Researcher: The target is the flagellar secretion chaperone FliS from Alicyclobacillaceae: MKGIQAYQQSSVQTSPSKLLLMLFDGFIRFCKQGQLMMKENRLDQANHWIVKAQNILVELMTTLNRKVAPELCENLYALYDFMYRHLVEANIKKDPSMIDDVIKLGTELRDTFQQASIQVAKEKSNK

The starting nanobody, numbered sequentially like the target, is: EVQLVESGGGLVQAGGSLRLSCVASGISIKNNVLAWYRQPPGNERDWVATIVLSLNLYADSVKGRFTVSRDNAKNTLYLQMNSLEPEDTATYYCWDHKNRIWGQGTLVTVSS

Backbone model:
């Protein structure tokens, strides 16, 4: 929690905490849309949504600030890279259950950052 | 030096159980994306299980029989293998996604 809180504070200048949470929300939504299209056998549309989700993962990777929390950033990069590659495999196999895995991971990340953002706001309001 | 060392393989009867260990040195495995793969004799390396955040992911062929876990204090990844079948015979490898390293493998032989 503390490492994530420090990371959020250091990145506020270029990607506010609210913007980061909106990226996670968009990622989850695009994964769900891609999954739905895959279940409906609308494969061109499934690919469209999966690529949009992957573009958000690339944005998350490029905004990592290794100067503040290098080990956390290495772990986050590896996690985002895993999710990206898992989406590649899901799209190749047309396997909606692999998209479920990524949705669960994205949701866990979003909740973790959301909780850290709430704690940072409480600390600022108490000064 | 970063190393992963698997152990716990051996000969076991069908229906039996084994627990594999993968001890990491030179890195902390905490919060890493870690996986088990296996290479059946004469075949390619197949994915078995992955531990990532709070999720444990399994190949369909092992779901319900195998459990992946980690002990951060011991810097060790585990694979509990129950209800073993002859088709589970393979060399089992651990994989660390962040550092992109494999262990040396541990052989599991399941006799019918």
């Amino acid at each position: 929690m503390k490492g994530i809180q420090a990371y959020q504070q250091s990145s506020v200048q270029t990607s506010p905490s609210k913007l980061l949470l909106m990226l996670f929300d968009g990622f989850i939504r695009f994964c769900k849309q891609g999954q739905l299209m895959m279940k409906e056998n609308r494969l061109d549309q499934a690919n469209h949504w999966i690529v949009k989700a992957q573009n958000i993962l690339v944005e998350l990777m490029t905004t990592l600030n290794r100067k503040v929390a290098p080990e956390l950033c290495e772990n986050l990069y590896a996690l985002y890279d895993f999710m990206y590659r898992h989406l590649v495999e899901a799209n190749i196999k047309k396997d909606p259950s692999m998209i479920d895995d990524v949705i669960k991971l994205g949701t866990e990340l979003r909740d973790t950052f959301q909780q850290a953002s709430i704690q940072v706001a409480k600390e600022k309001s108490n000064k | 030096e970063v190393q992963l060392v698997e152990s716990g393989g051996g000969l076991v009867q069908a229906g039996g159980s084994l627990r594999l260990s993968c001890v990491a040195s030179g890195i902390s495995i905490k919060n890493n994306v870690l996986a088990w793969y296996r290479q059946p004799p004469g075949n390619e390396r197949d994915w078995v299980a992955t531990i990532v955040l709070s999720l444990n992911l399994y190949a369909d062929s092992v779901k319900g029989r195998f459990t992946v876990s980690r002990d951060n204090a011991k810097n060790t990844l585990y694979l509990q293998m129950n209800s073993l079948e002859p088709e589970d015979t393979a060399t089992y490898y651990c994989w660390d996604h962040k550092n992109r390293i494999w262990g040396q493998g541990t052989l599991v032989t399941v006799s019918s």

Where does it sit?

Modeller: On a helical face of FliS, where Leu79, Phe82 and Leu105 lie among charged residues such as Glu74, Asp81 and Glu108. All structures and binding changes here are computed, not measured. Each mutant is compared with the parent, the best design so far.

Researcher: Does K98R/N99R, in CDR3, gain or lose affinity?

Modeller: It gains predicted affinity and becomes the parent. Like the lysine, binder Arg98 touches target Glu74 and Ala78 and hydrogen-bonds to Asn75, but it adds a salt bridge to Glu71. Position 99 makes no steady contact either way. The bridge may help, though neither substitution is isolated.

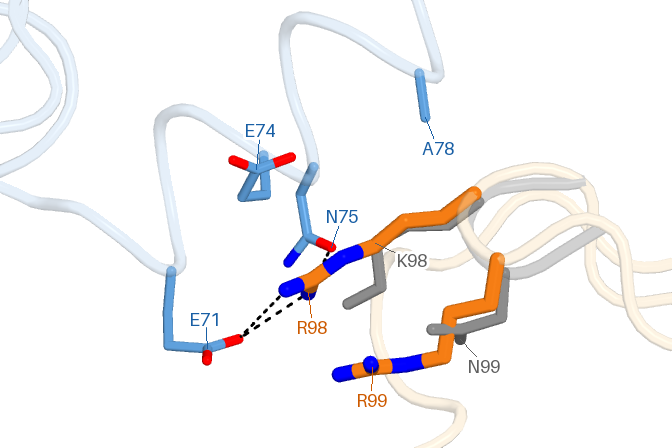
K98R/N99R beside target Glu71, Glu74, Asn75 and Ala78, with old side chains gray, new ones orange and target residues blue. Dashes in these pictures mark polar contacts in a single prediction; the text follows the consensus of the predictions, so the two can differ.

Researcher: What is expected of N31G/V52A, in CDR1 and CDR2?

Modeller: Likely improved binding, so both carry forward. Binder position 31 only grazes target Asn75, before and after. Binder Ala52 keeps target Leu105 but gives up Phe82, while framework Trp47 gains target His86 and Met98. Less bulk may let the nanobody settle differently.

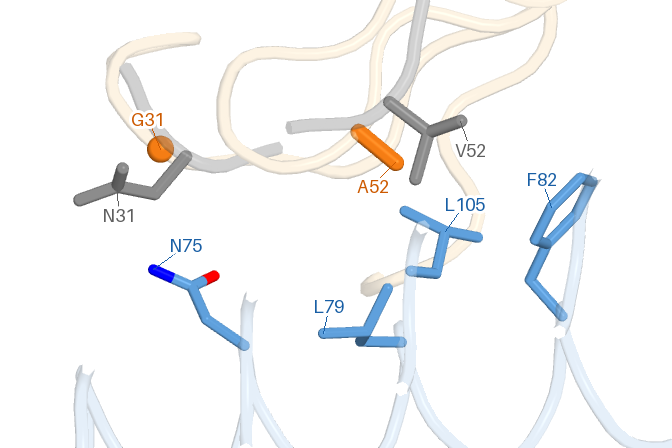
N31G/V52A with target Asn75, Leu79, Phe82 and Leu105.

Researcher: What happens with T50I/H97L?

Modeller: Predicted binding deteriorates sharply, with no reliable placement on FliS. In the parent, binder Thr50 and His97 both rest against target Phe82, and His97 also meets Ala78. Added hydrophobicity evidently isn't enough here, but either substitution could be responsible.

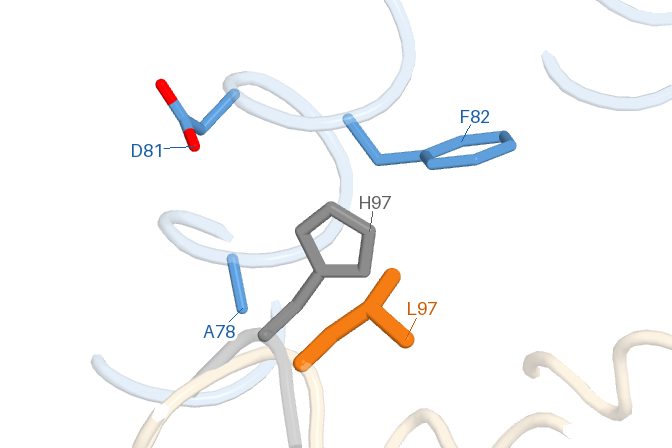
H97L near target Ala78, Asp81 and Phe82.

Researcher: What does S54T/L55I do?

Modeller: It weakens modelled binding. Binder Thr54 preserves serine's backbone and side-chain hydrogen bonds to target Glu108, and both new residues pack against that glutamate. However, binder Ala52 and Leu53 lose target Leu105. Adjacent beta-branched residues may shift CDR2.

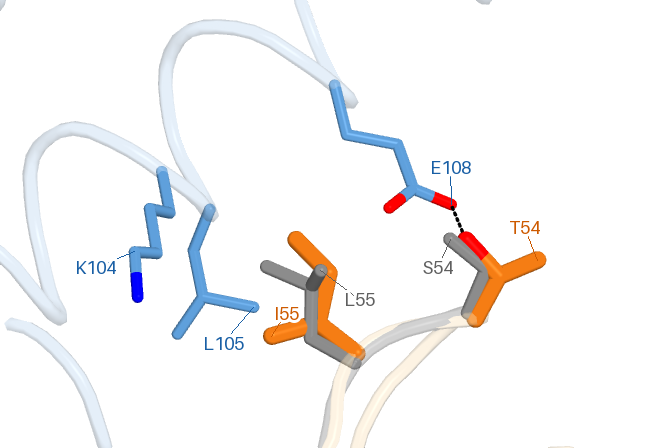
S54T/L55I with target Lys104, Leu105 and Glu108.

Researcher: Is G31N/L55N better or worse than the parent?

Modeller: Far worse, by prediction. Binder Asn31 still only brushes target Asn75. Binder Asn55 retains leucine's contacts with target Lys104 and Leu105 and adds a hydrogen bond to Glu108. These contacts don't explain the drop.

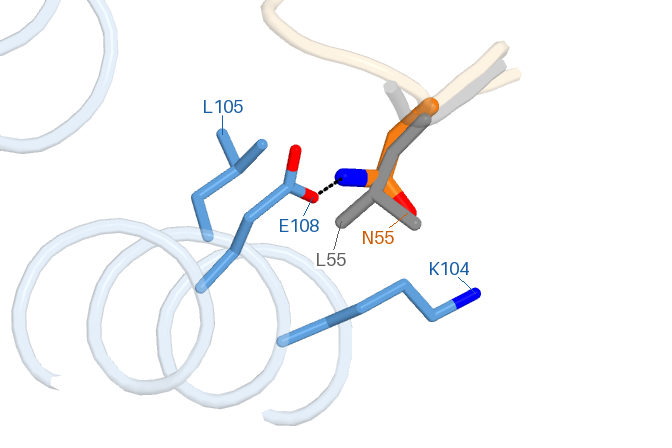
L55N beside target Lys104, Leu105 and Glu108.

Researcher: Your estimate for G31N/R98K?

Modeller: It likely maintains binding, and the parent stays. Binder Lys98 lacks arginine's current salt bridges to target Glu71 and Glu74, yet touches Glu74 and Ala78 and still hydrogen-bonds to Asn75. The bridges seem dispensable here. Binder Asn31 remains peripheral and is tolerated, which casts suspicion on L55N in the previous mutant.

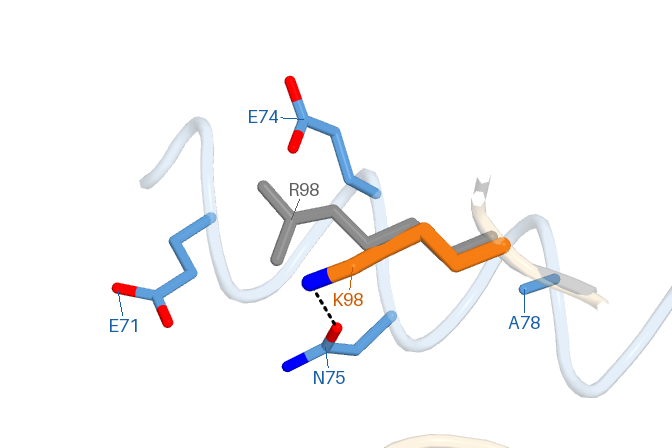
R98K with target Glu71, Glu74, Asn75 and Ala78.

Researcher: Does L53G/H97R gain or lose affinity?

Modeller: It loses heavily in the prediction, and no convincing complex forms. Binder Leu53 normally lies against target Leu79, Leu105, Glu108 and Leu109, and glycine removes that side chain. Arginine at binder 97 may also crowd target Ala78 and Phe82. The effects can't be separated.

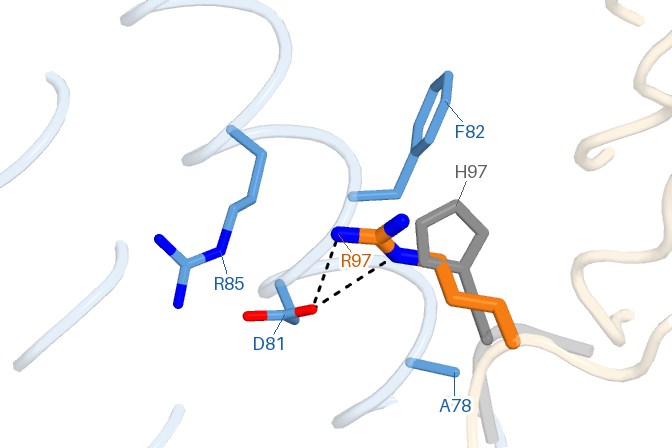
H97R near target Ala78, Asp81, Phe82 and Arg85.

Researcher: What is the outlook for L53V alone?

Modeller: Likely severely impaired binding, without a dependable pose. Valine is hydrophobic but shorter, and branches nearer the backbone. I infer that binder position 53 needs leucine's reach and shape to fit among the target's leucines.

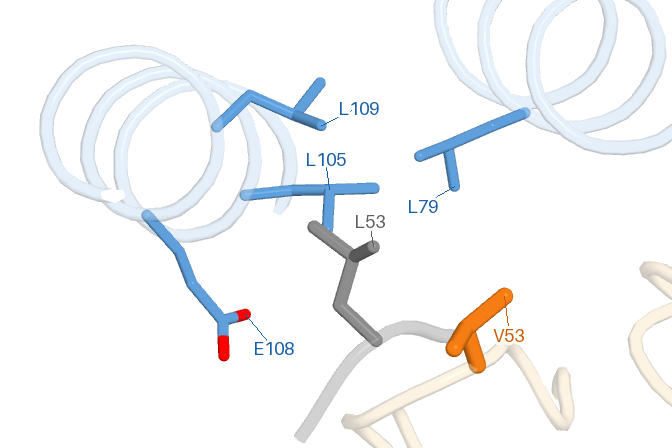
L53V with target Leu79, Leu105, Glu108 and Leu109.

Researcher: What happens with S54G/L57F?

Modeller: Binding probably deteriorates greatly, and the model cannot place the nanobody with confidence. Glycine removes the binder hydroxyl that bonds to target Glu108. Phenylalanine may be too bulky where binder Leu57 meets target Phe82, Asp101 and Leu105. Either could matter.

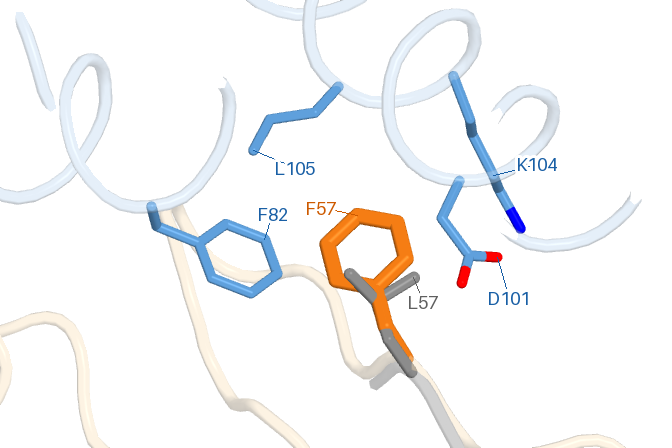
L57F near target Phe82, Asp101, Lys104 and Leu105.

Researcher: And what does L57V do?

Modeller: It greatly weakens predicted binding. Binder Val57 keeps target Asp101 but loses Phe82 and Leu105. In the framework, Trp47 loses target Met98, and Asp60 its hydrogen bond to target Ser97. Leucine's length apparently lets it span the hydrophobic patch.

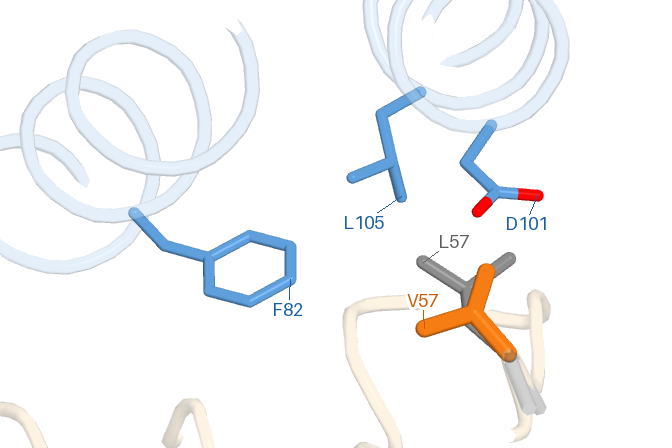
L57V with target Phe82, Asp101 and Leu105.

Researcher: Is R100S, in CDR3, better or worse?

Modeller: Much worse in the model. Binder Arg100 forms a salt bridge with target Asp81, despite lying near the like charge of Arg85. Serine makes no steady contact, and binder Ala52 also slips off target Leu105. The bridge seems to outweigh the repulsion.

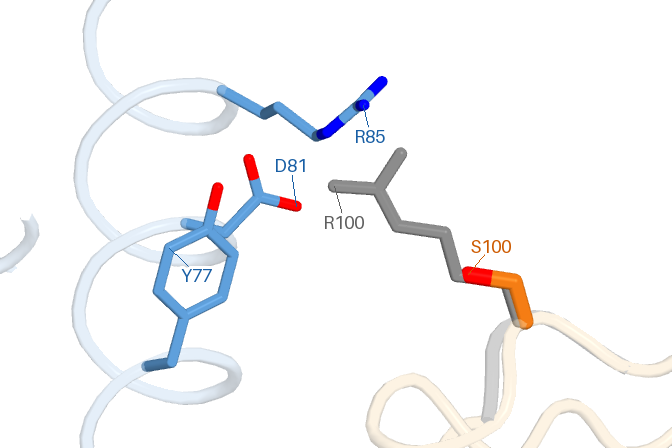
R100S near target Tyr77, Asp81 and Arg85.

Researcher: Would S54Y improve, impair or maintain binding?

Modeller: It likely impairs binding badly, leaving no trustworthy pose. Binder Ser54 holds target Glu108 through both backbone and hydroxyl. Tyrosine carries its hydroxyl beyond a large ring, probably too far out to reproduce that arrangement.

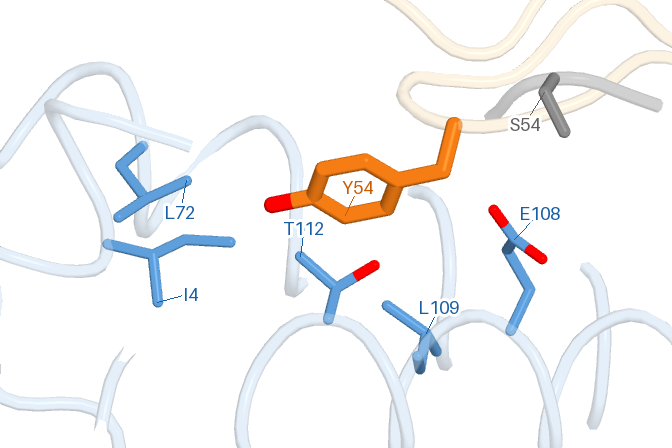
S54Y with target Ile4, Leu72, Glu108, Leu109 and Thr112.

Researcher: Does L53F/R98K gain or lose affinity?

Modeller: It loses predicted affinity. Binder Phe53 keeps target Leu79, Glu108 and Leu109 but trades Leu105 for Thr112, and binder Ser54 loses its backbone hydrogen bond to Glu108. Lys98 again forgoes the salt bridges. Since that was tolerated alongside G31N, I suspect the ring displaces CDR2.

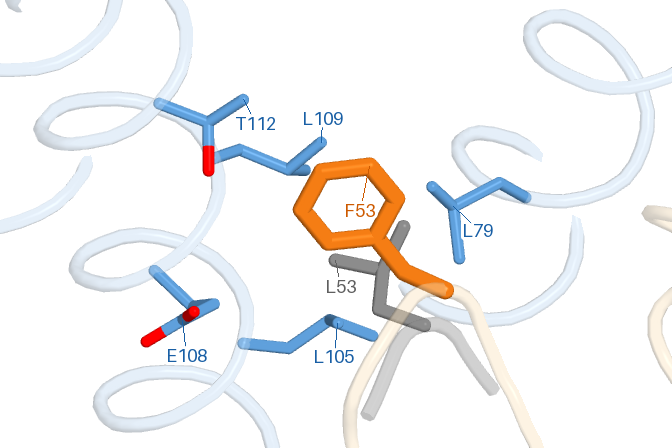
L53F with target Leu79, Leu105, Glu108, Leu109 and Thr112.

Researcher: What is expected of L55S?

Modeller: Binding is likely comparable, so the parent is retained. Binder Ser55 keeps target Lys104, drops Leu105 and hydrogen-bonds to Glu108, perhaps an even trade. Polarity at this position therefore can't by itself explain the asparagine mutant.

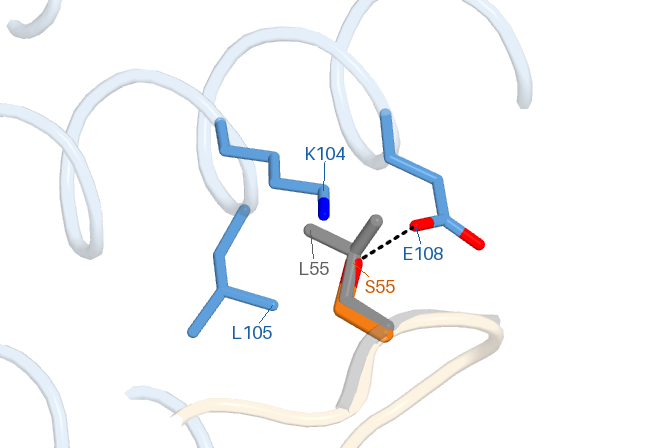
L55S beside target Lys104, Leu105 and Glu108.

Researcher: What happens with H97Q?

Modeller: Binding probably improves, and this becomes the parent. Binder Gln97 preserves the packing against target Ala78 and Phe82 and adds a hydrogen bond to Asp81. Histidine had that bond in the starting design but not in the latest parent, so the flexible amide may reach it more easily.

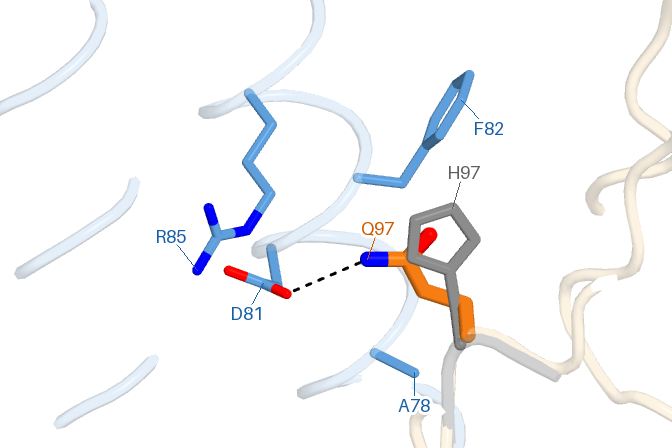
H97Q with target Ala78, Asp81, Phe82 and Arg85.

Researcher: What does A52V/R98K do?

Modeller: It weakens computed binding considerably. Binder Ala52 now only skims target Leu79 and Leu105, whereas valine presses on Phe82 and Leu105. Meanwhile binder Trp47 loses target His86, binder Leu57 loses Leu105, and Lys98 lacks the salt bridges. Valine may prop the interface apart, though it isn't tested alone.

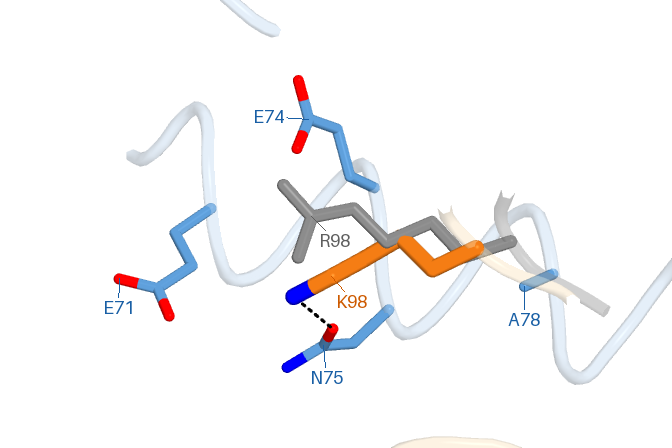
R98K beside target Glu71, Glu74, Asn75 and Ala78.

Researcher: Is N32E/V33R, in CDR1, better or worse?

Modeller: It is predicted to be far worse, with no credible pose. Binder Asn32 hardly meets target Asn75, but Val33 sits against target Leu79 and Phe82. Arginine would push a long, charged side chain into that hydrophobic contact, and glutamate might be repelled by nearby target acids. Neither is isolated.

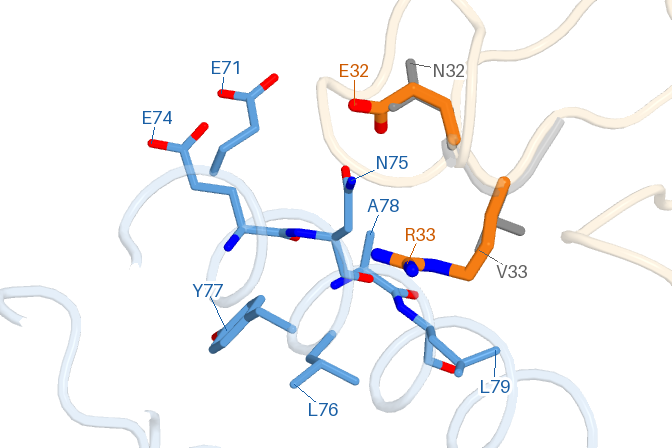
N32E/V33R laid onto the parent's pose, with target Glu71, Glu74, Asn75, Leu76, Tyr77, Ala78 and Leu79.

Researcher: Which design is best overall?

Modeller: The one carrying N31G/V52A/H97Q/K98R/N99R. It has a confidently modelled interface and is predicted to bind far better than the start.

Its sequence is: EVQLVESGGGLVQAGGSLRLSCVASGISIKGNVLAWYRQPPGNERDWVATIALSLNLYADSVKGRFTVSRDNAKNTLYLQMNSLEPEDTATYYCWDQRRRIWGQGTLVTVSS

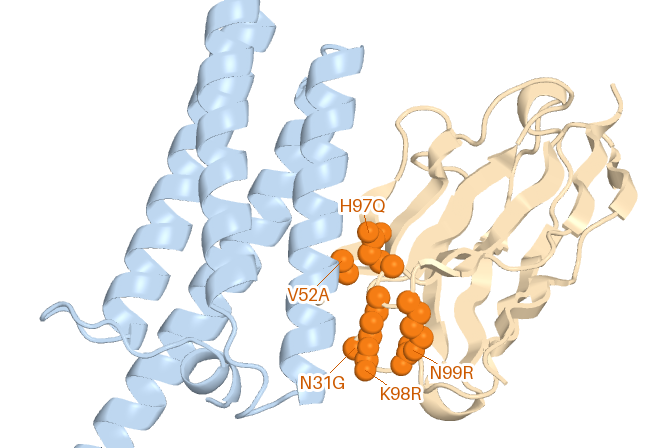
The final complex, with FliS pale blue, the nanobody pale orange and side chains that differ from the start as orange spheres.

Researcher: What does FliS want from a binder?

Modeller: The predictions favor closely fitted hydrophobic side chains over target Leu79, Phe82, Leu105 and Leu109. On the binder that means leucine at 53 and 57, supported by Val33, Thr50 and probably a small residue at 52.

Around that patch, they favor partners for the target's acids: binder Ser54 for Glu108, and Gln97 and Arg100 for Asp81. Binder Arg98 pairs with target Glu71 and Glu74, although lysine can be tolerated, and binder position 55 accepts leucine or serine.

They disfavor shortening binder Leu53 or Leu57, replacing Arg100 with serine, and putting tyrosine at 54. On evidence from paired substitutions only, they also caution against aromatic rings at 53 or 57, asparagine at 55 and charge at 33.